Designing a minibinder against myosin-2 essential light chain

The target is the nematode myosin-2 essential light chain.

Target sequence: MEEQLAECREVFAYFDGKGDERISVQQVGDVLRALGQNPTEAEISRCCANFDKEARLTFEDFVPIFQTVSKVRGKHTPEEFVEGLAHFDKEGNGLINVAELRHLLTTLGERLTDEEVDQLLAGHNDSRGNINISDFIRTVMNS

Starting binder sequence: MTKEEYLEIAREAMEQAKSPGRVRIIATVAVIKYVPKGVFTVEEAEREVRRVMEDVLEERRNN

This is the structural model for those sequences.
């Protein structure tokens, strides 16, 4: 944690070309990318909505922006993906029927093969033919 | 939430994918998520998400 903030300040200082311990709002995206983040322009715009285009941000202004972007990346938006699949969670218990999920995966979008679905679902099926939506999404995003 | 915002969320997820094959899986999951939200038809979701997927895959090849 302390090491992450130290790196954050070091990178911030590199972009401080004037030496006034501030960066411009227009540099926020570049600083985030130097810190290993990949924000969209829409995400940058939302994080910077409270600042004028000509504003110069202190490190204290920047840290919450970095933490917001980093937390979204670190979570890989599991709440948004879980919400979308919750439409298929008819019982409201966080589970989706594996046969239904397989049908959706093989008939929509890129239309995955049964073999691709088997590999994706390996180790996640329970004995009742259901899979935890959050575990499935984590598998899709990270493993 | 707008179509553009949904597509940017999908793009972010695809850009974080560990391999090009995972990008394809994420694209499929995005279609499954977005149709019930009522903003896209199935055809629109498939078309728009595939376009984003193809952009991401092309970017990966150029890096």
């Amino acid at each position: 944690m302390e090491e992450q903030l130290a790196e954050c300040r070091e990178v911030f200082a590199y972009f401080d070309g004037k030496g006034d311990e501030r960066i411009s709002v227009q540099q926020v995206g570049d600083v985030l990318r130097a810190l290993g983040q990949n924000p969209t322009e829409a995400e940058i715009s939302r994080c910077c909505a409270n600042f004028d285009k000509e504003a110069r941000l202190t490190f204290e202004d920047f840290v919450p922006i970095f933490q917001t972007v980093s937390k979204v990346r670190g979570k890989h938006t599991p709440e948004e993906f879980v919400e979308g699949l919750a439409h298929f969670d008819k019982e409201g218990n966080g589970l989706i029927n594996v046969a239904e999920l397989r049908h959706l995966l093989t008939t929509l979008g890129e239309r995955l093969t049964d073999e691709e679905v088997d590999q994706l679902l390996a180790g996640h099926n329970d004995s009742r033919g259901n899979i935890n939506i959050s575990d499935f999404i984590r598998t899709v995003m990270n493993s | 939430m707008t179509k553009e915002e949904y597509l940017e969320i999908a793009r972010e997820a695809m850009e974080q994918a560990k391999s090009p094959g995972r990008v394809r899986i994420i694209a499929t999951v995005a279609v499954i998520k977005y149709v019930p939200k009522g903003v896209f038809t199935v055809e629109e979701a498939e078309r728009e998400v595939r376009r984003v997927m193809e952009d991401v895959l092309e970017e990966r090849r150029n890096n």

Every complex described here is a computer model, and every binding outcome is a prediction, not a measurement.

The first step makes two substitutions in the binder, I25V and E46D. I25 rests on target L112, L120 and V140, while E46 hydrogen-bonds to the target's G109 backbone and forms a salt bridge with its R111. The pair is predicted to weaken binding greatly. No reliable pose emerges, so lost reach from the shorter side chains is only a guess.

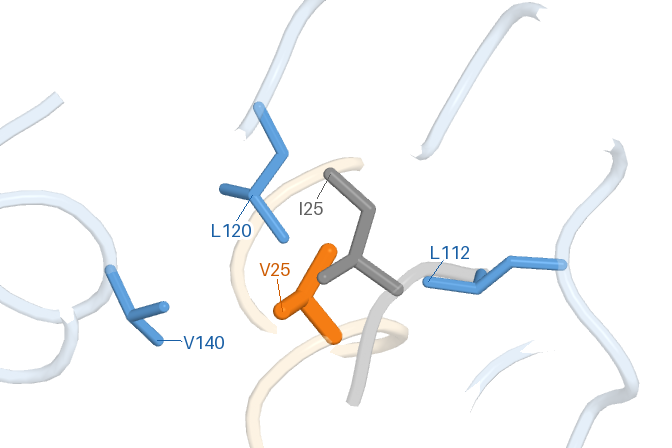
I25V beside target L112, L120 and V140, with the old side chain gray, the new one orange and target residues blue. Only one of the repeated predictions is pictured each time, with dashes for its possible hydrogen bonds; the text follows the consensus of the predictions, so the two can differ.

Next come K33A and D55E. K33 lies against target F81 and G84 and hydrogen-bonds to the E80 backbone; D55 has no lasting contact. Affinity is expected to rise sharply, and this becomes the baseline. A33 still touches F81 and G84, and binder I26 and Y34 gain packing on target M141 and F81, respectively. Since E55 stays off the interface, the likelier explanation is that alanine lets the helix settle closer.

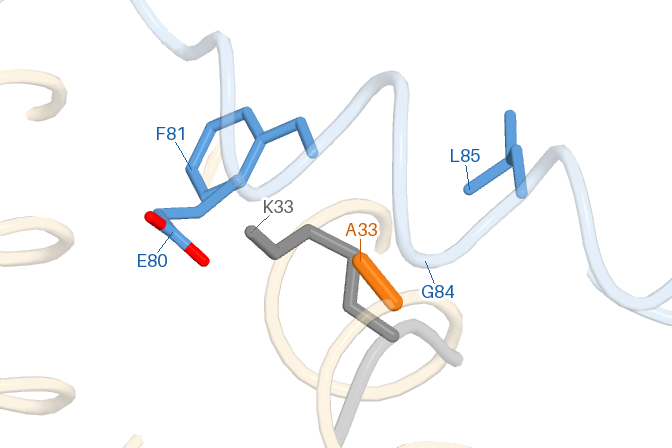
K33A with target E80, F81, G84 and L85.

A13K and R24Y alter an alanine touching target F81 and M141 and an arginine salt-bridged to target E116. The result is inferior by the score. K13 trades F81 for H76 and P78, and Y24 lies on E110 without the salt bridge. Either loss could matter.

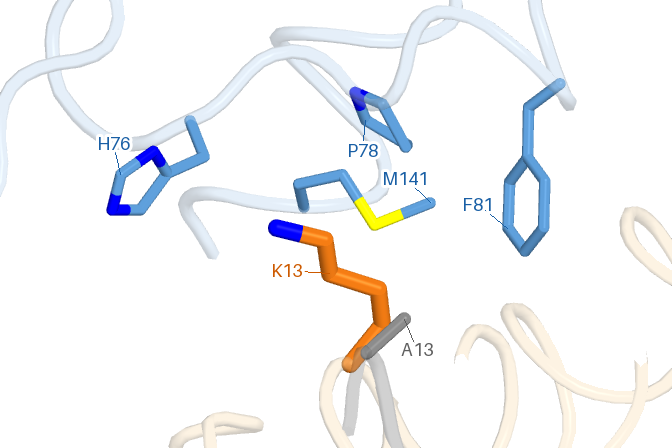
A13K with target H76, P78, F81 and M141.

The following step pairs R24I with I32W, whose isoleucine nestles among target L85, F88, L104, L105 and L108. This is expected to reduce affinity severely. I24 cannot pair with E116, W32 loses L85, L105 and L108, and binder T28 gives up its hydrogen bond. Tryptophan may be too bulky for this hydrophobic pocket.

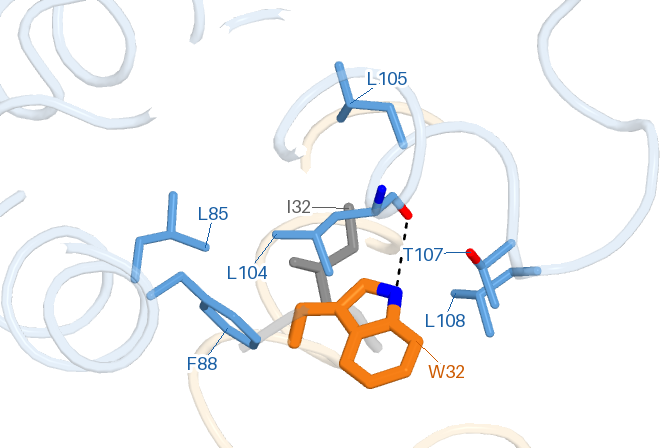
I32W with target L85, F88, L104, L105 and L108.

K18A and K37A remove two lysines, one grazing target N142 and the other salt-bridged to target E80 and E83. Predicted binding is about the same, so the baseline stays. Neither alanine holds a contact, which suggests these salt bridges add little, as is common when water competes for charges.

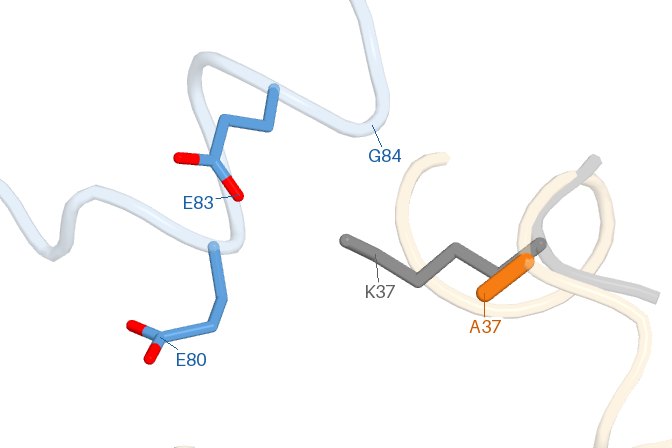
K37A with target E80, E83 and G84.

In E12H and R50A, the glutamate only brushes target H76, while the arginine pairs with target E110 but sits near the like-charged R111. The score hardly moves. H12 hydrogen-bonds to target N38 and E43, and A50 loses the salt bridge and the repulsion together, so gains and losses may cancel.

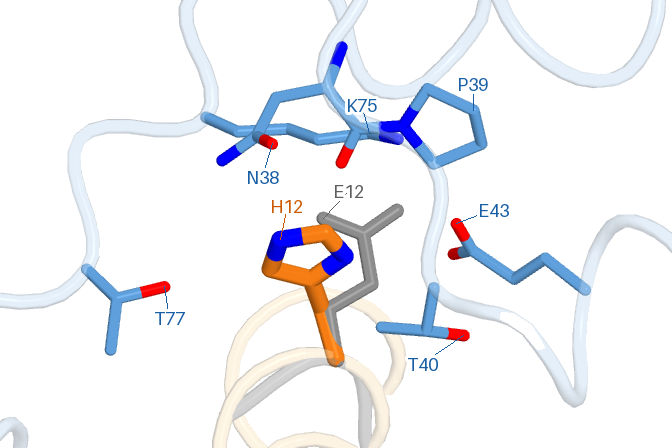
E12H near target N38, T40 and E43, with the old binder overlaid on the new pose.

K18H comes with A33E, which replaces the alanine against target F81 and G84. Together they are predicted to weaken binding greatly. H18 gains a hydrogen bond to target N142, but E33 brings a charge against F81 and L85, and binder K37 loses its bonds to E80. Burying a carboxylate in this tight spot is probably costly.

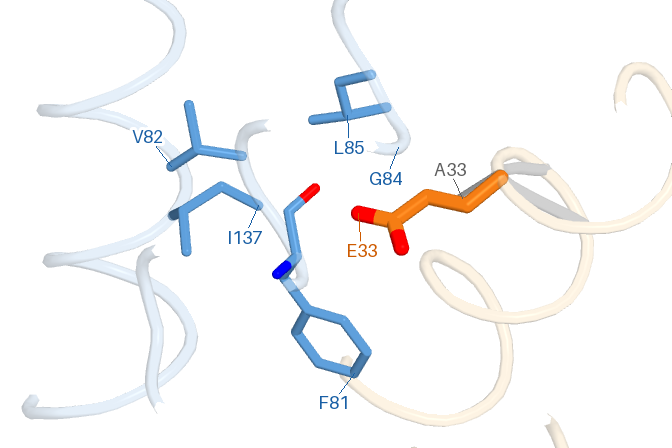
A33E with target F81, G84 and L85, with the old binder overlaid on the new pose.

R24F and E46K change the partners of target E116 and R111, respectively. The design is far inferior by the score. F24 keeps only its packing on E110, while K46 loses the G109 hydrogen bond and puts a positive charge beside R111. The loss of both charge pairs is a plausible cause.

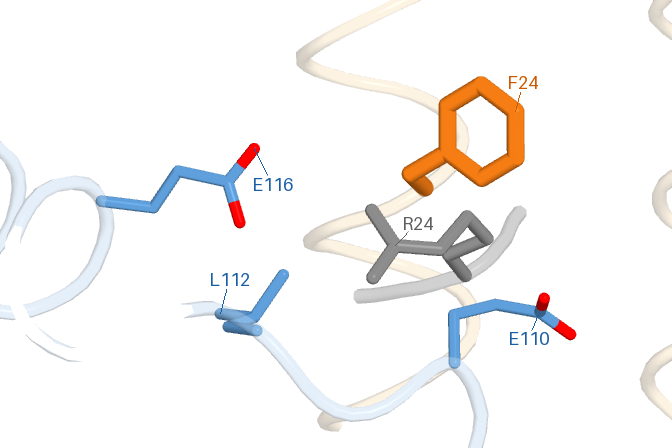
R24F with target E110, L112 and E116.

Then come R22S and M53H. R22 hydrogen-bonds to the backbone of target V140 and S143, and M53 leans on target E110. Expected affinity is essentially unchanged. S22 retains the S143 bond and H53 adds one to E110, so neither original side chain seems essential.

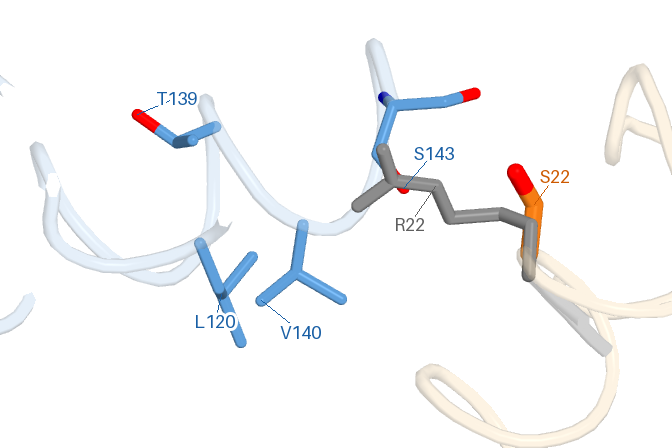
R22S with target T139, V140 and S143.

A10K and P36A replace an alanine skimming target F81 and a proline resting on target H87 and F88. A large loss of affinity is predicted. A36 keeps the proline's partners, but K10 presses on F81, and binder I26, T28 and Y34 each lose packing. Crowding by the lysine may be responsible.

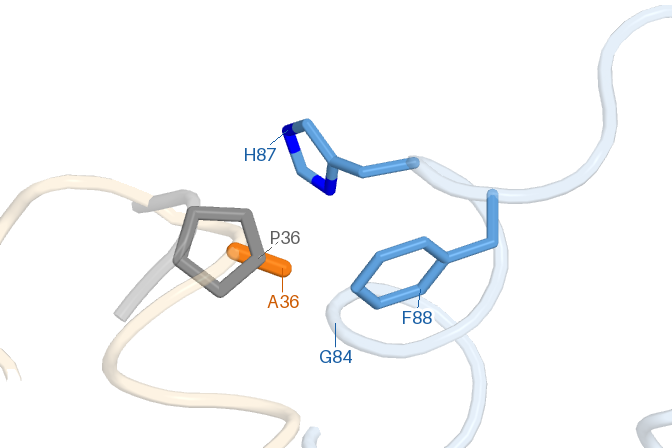
P36A with target G84, H87 and F88, with the old binder overlaid on the new pose.

I9K changes a residue lying on target E80, and R22T revisits the partner of target V140 and S143. The result scores level with the baseline. K9 still lies on E80 and T22 hydrogen-bonds to S143, consistent with tolerant positions at the rim.

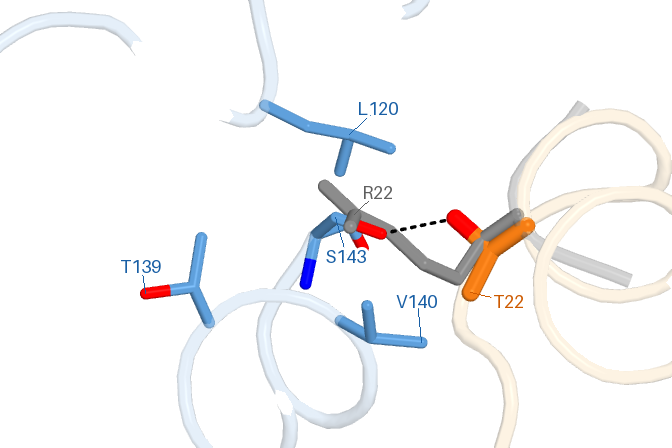
R22T with target T139, V140 and S143.

E12D accompanies T28V. E12 makes little contact, whereas T28 touches target L105 and L112 and hydrogen-bonds to the E110 backbone. Predicted binding holds steady. D12 finds target R73, and V28 keeps the packing without the hydrogen bond, hinting that shape matters more here than the hydroxyl.

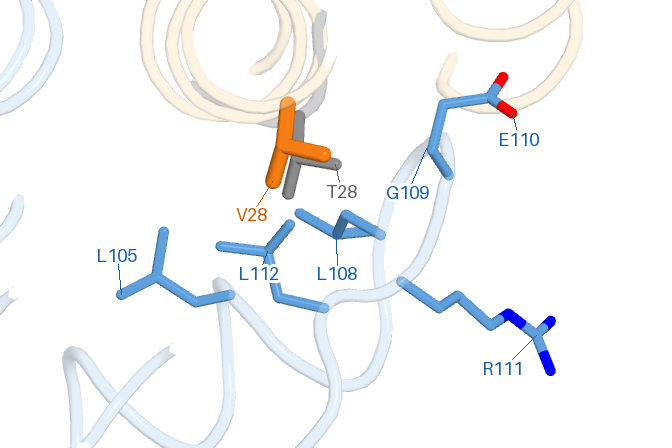
T28V with target L105, E110 and L112.

I32A and E46K alter the isoleucine in the target's leucine-rich pocket and the glutamate paired with its R111. They are expected to reduce affinity. A32 scarcely reaches the pocket walls and K46 only grazes G109. An underfilled pocket and a missing salt bridge could both contribute.

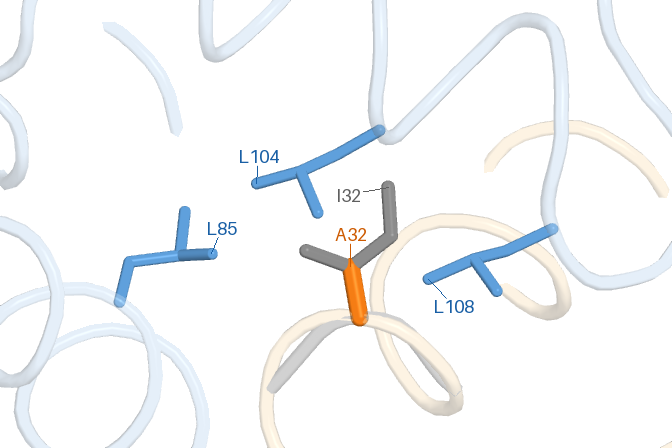
I32A with target L85, L104 and L108, with the old binder overlaid on the new pose.

R22A and Y34F remove the side chain bonded to target V140 and S143 and the hydroxyl of a ring lying on target F81. The score is much the same. A22 still touches S143 and F34 still meets F81, so the lost polar groups appear dispensable.

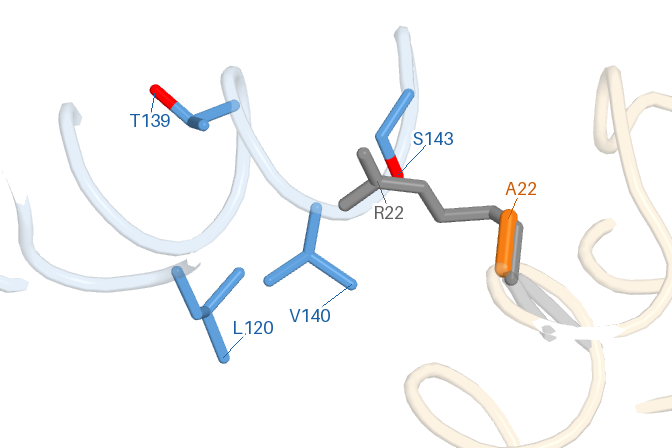
R22A with target T139, V140 and S143.

A30L and A33P replace two alanines facing target F81. Binding is predicted to weaken sharply. L30 touches F81, but P33 keeps only G84, and binder A13 and I26 lose F81 too. Leucine may wedge the surfaces apart, while proline, lacking a backbone NH, may distort the helix.

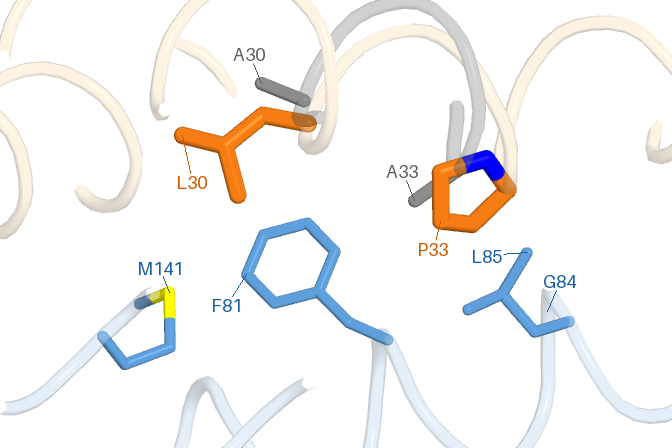
A33P and A30L with target F81, G84, L85 and M141, with the old binder overlaid on the new pose.

T28R and E46N change two residues that hydrogen-bond to the target's loop, at E110 and G109. This design is far inferior by the score. R28 spreads along the loop and adds a bond to the L108 backbone, but N46 loses both its hydrogen bond and the R111 salt bridge. The new contacts apparently cannot repay that loss, or the arginine's bulk.

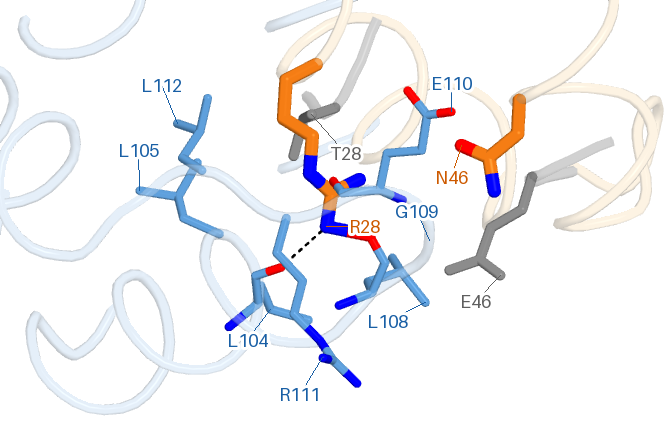
T28R and E46N with target L105, L108, G109, E110, R111 and L112.

A30F and E46Y put aromatic rings in place of the alanine on target F81 and the glutamate at target G109 and R111. Expected affinity falls steeply. Y46 keeps the G109 hydrogen bond but not the salt bridge. F30 touches F81 while binder A13 and I26 lose it, as happened with L30, again suggesting crowding.

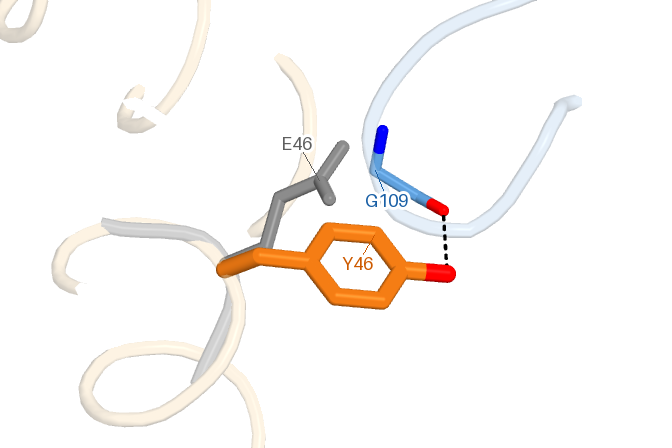
E46Y with target G109, with the old binder overlaid on the new pose.

K18A and P36A now appear together, replacing the lysine near target N142 and the proline on target H87 and F88. The pair is predicted to strengthen binding and becomes the baseline. A18 grazes S143, A36 keeps both partners, and binder Y6 and K37 gain packing on target E80 and G84, respectively, though K37 loses its bonds to E80. Alanine may suit the helix better than proline, but neither substitution was tried alone. The outcome does point to A10K as the likely problem in the earlier pairing with P36A.

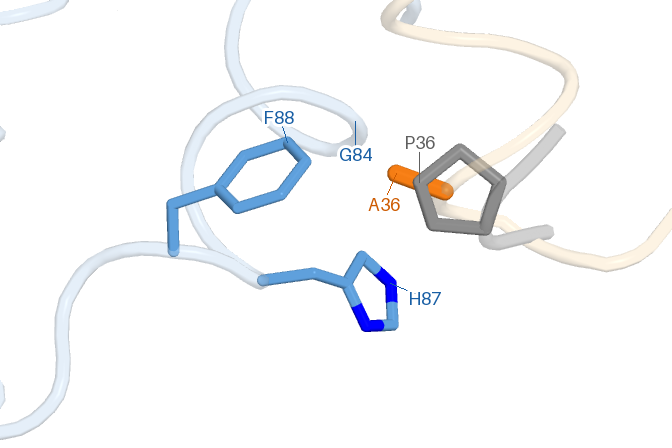
P36A with target G84, H87 and F88, with the old binder overlaid on the new pose.

This is the best design overall. It carries K18A, K33A, P36A and D55E, and is far superior to the start by the score, with a confidently modeled interface.

Final binder sequence: MTKEEYLEIAREAMEQAASPGRVRIIATVAVIAYVAKGVFTVEEAEREVRRVMEEVLEERRNN

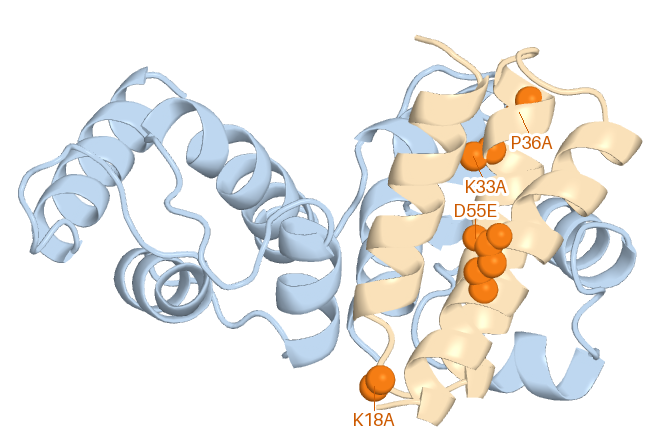
The final complex, with the target pale blue, the binder pale orange and side chains that differ from the start as orange spheres.

The predictions favor a binder whose second helix lays closely fitting nonpolar side chains on the target: I25 on L112, L120 and V140, V29 on F81, F136 and V140, and I32 among F88, L104, L105 and L108. Near target F81 and G84, they favor small residues, with alanine at binder positions 10, 13, 30 and 33; alanine also suits 36. Beside this core, they favor keeping binder E46 for target G109 and R111, and R24 for target E116. Every design replacing either fared worse, although always with a second substitution present.

Binder positions 9, 12, 22, 37, 50 and 53 look more forgiving, and 28 accepts threonine or valine. The models argue against bulk or charge crowding target F81, proline at binder position 33, a much larger or smaller residue at 32, and loss of the negative charge at 46.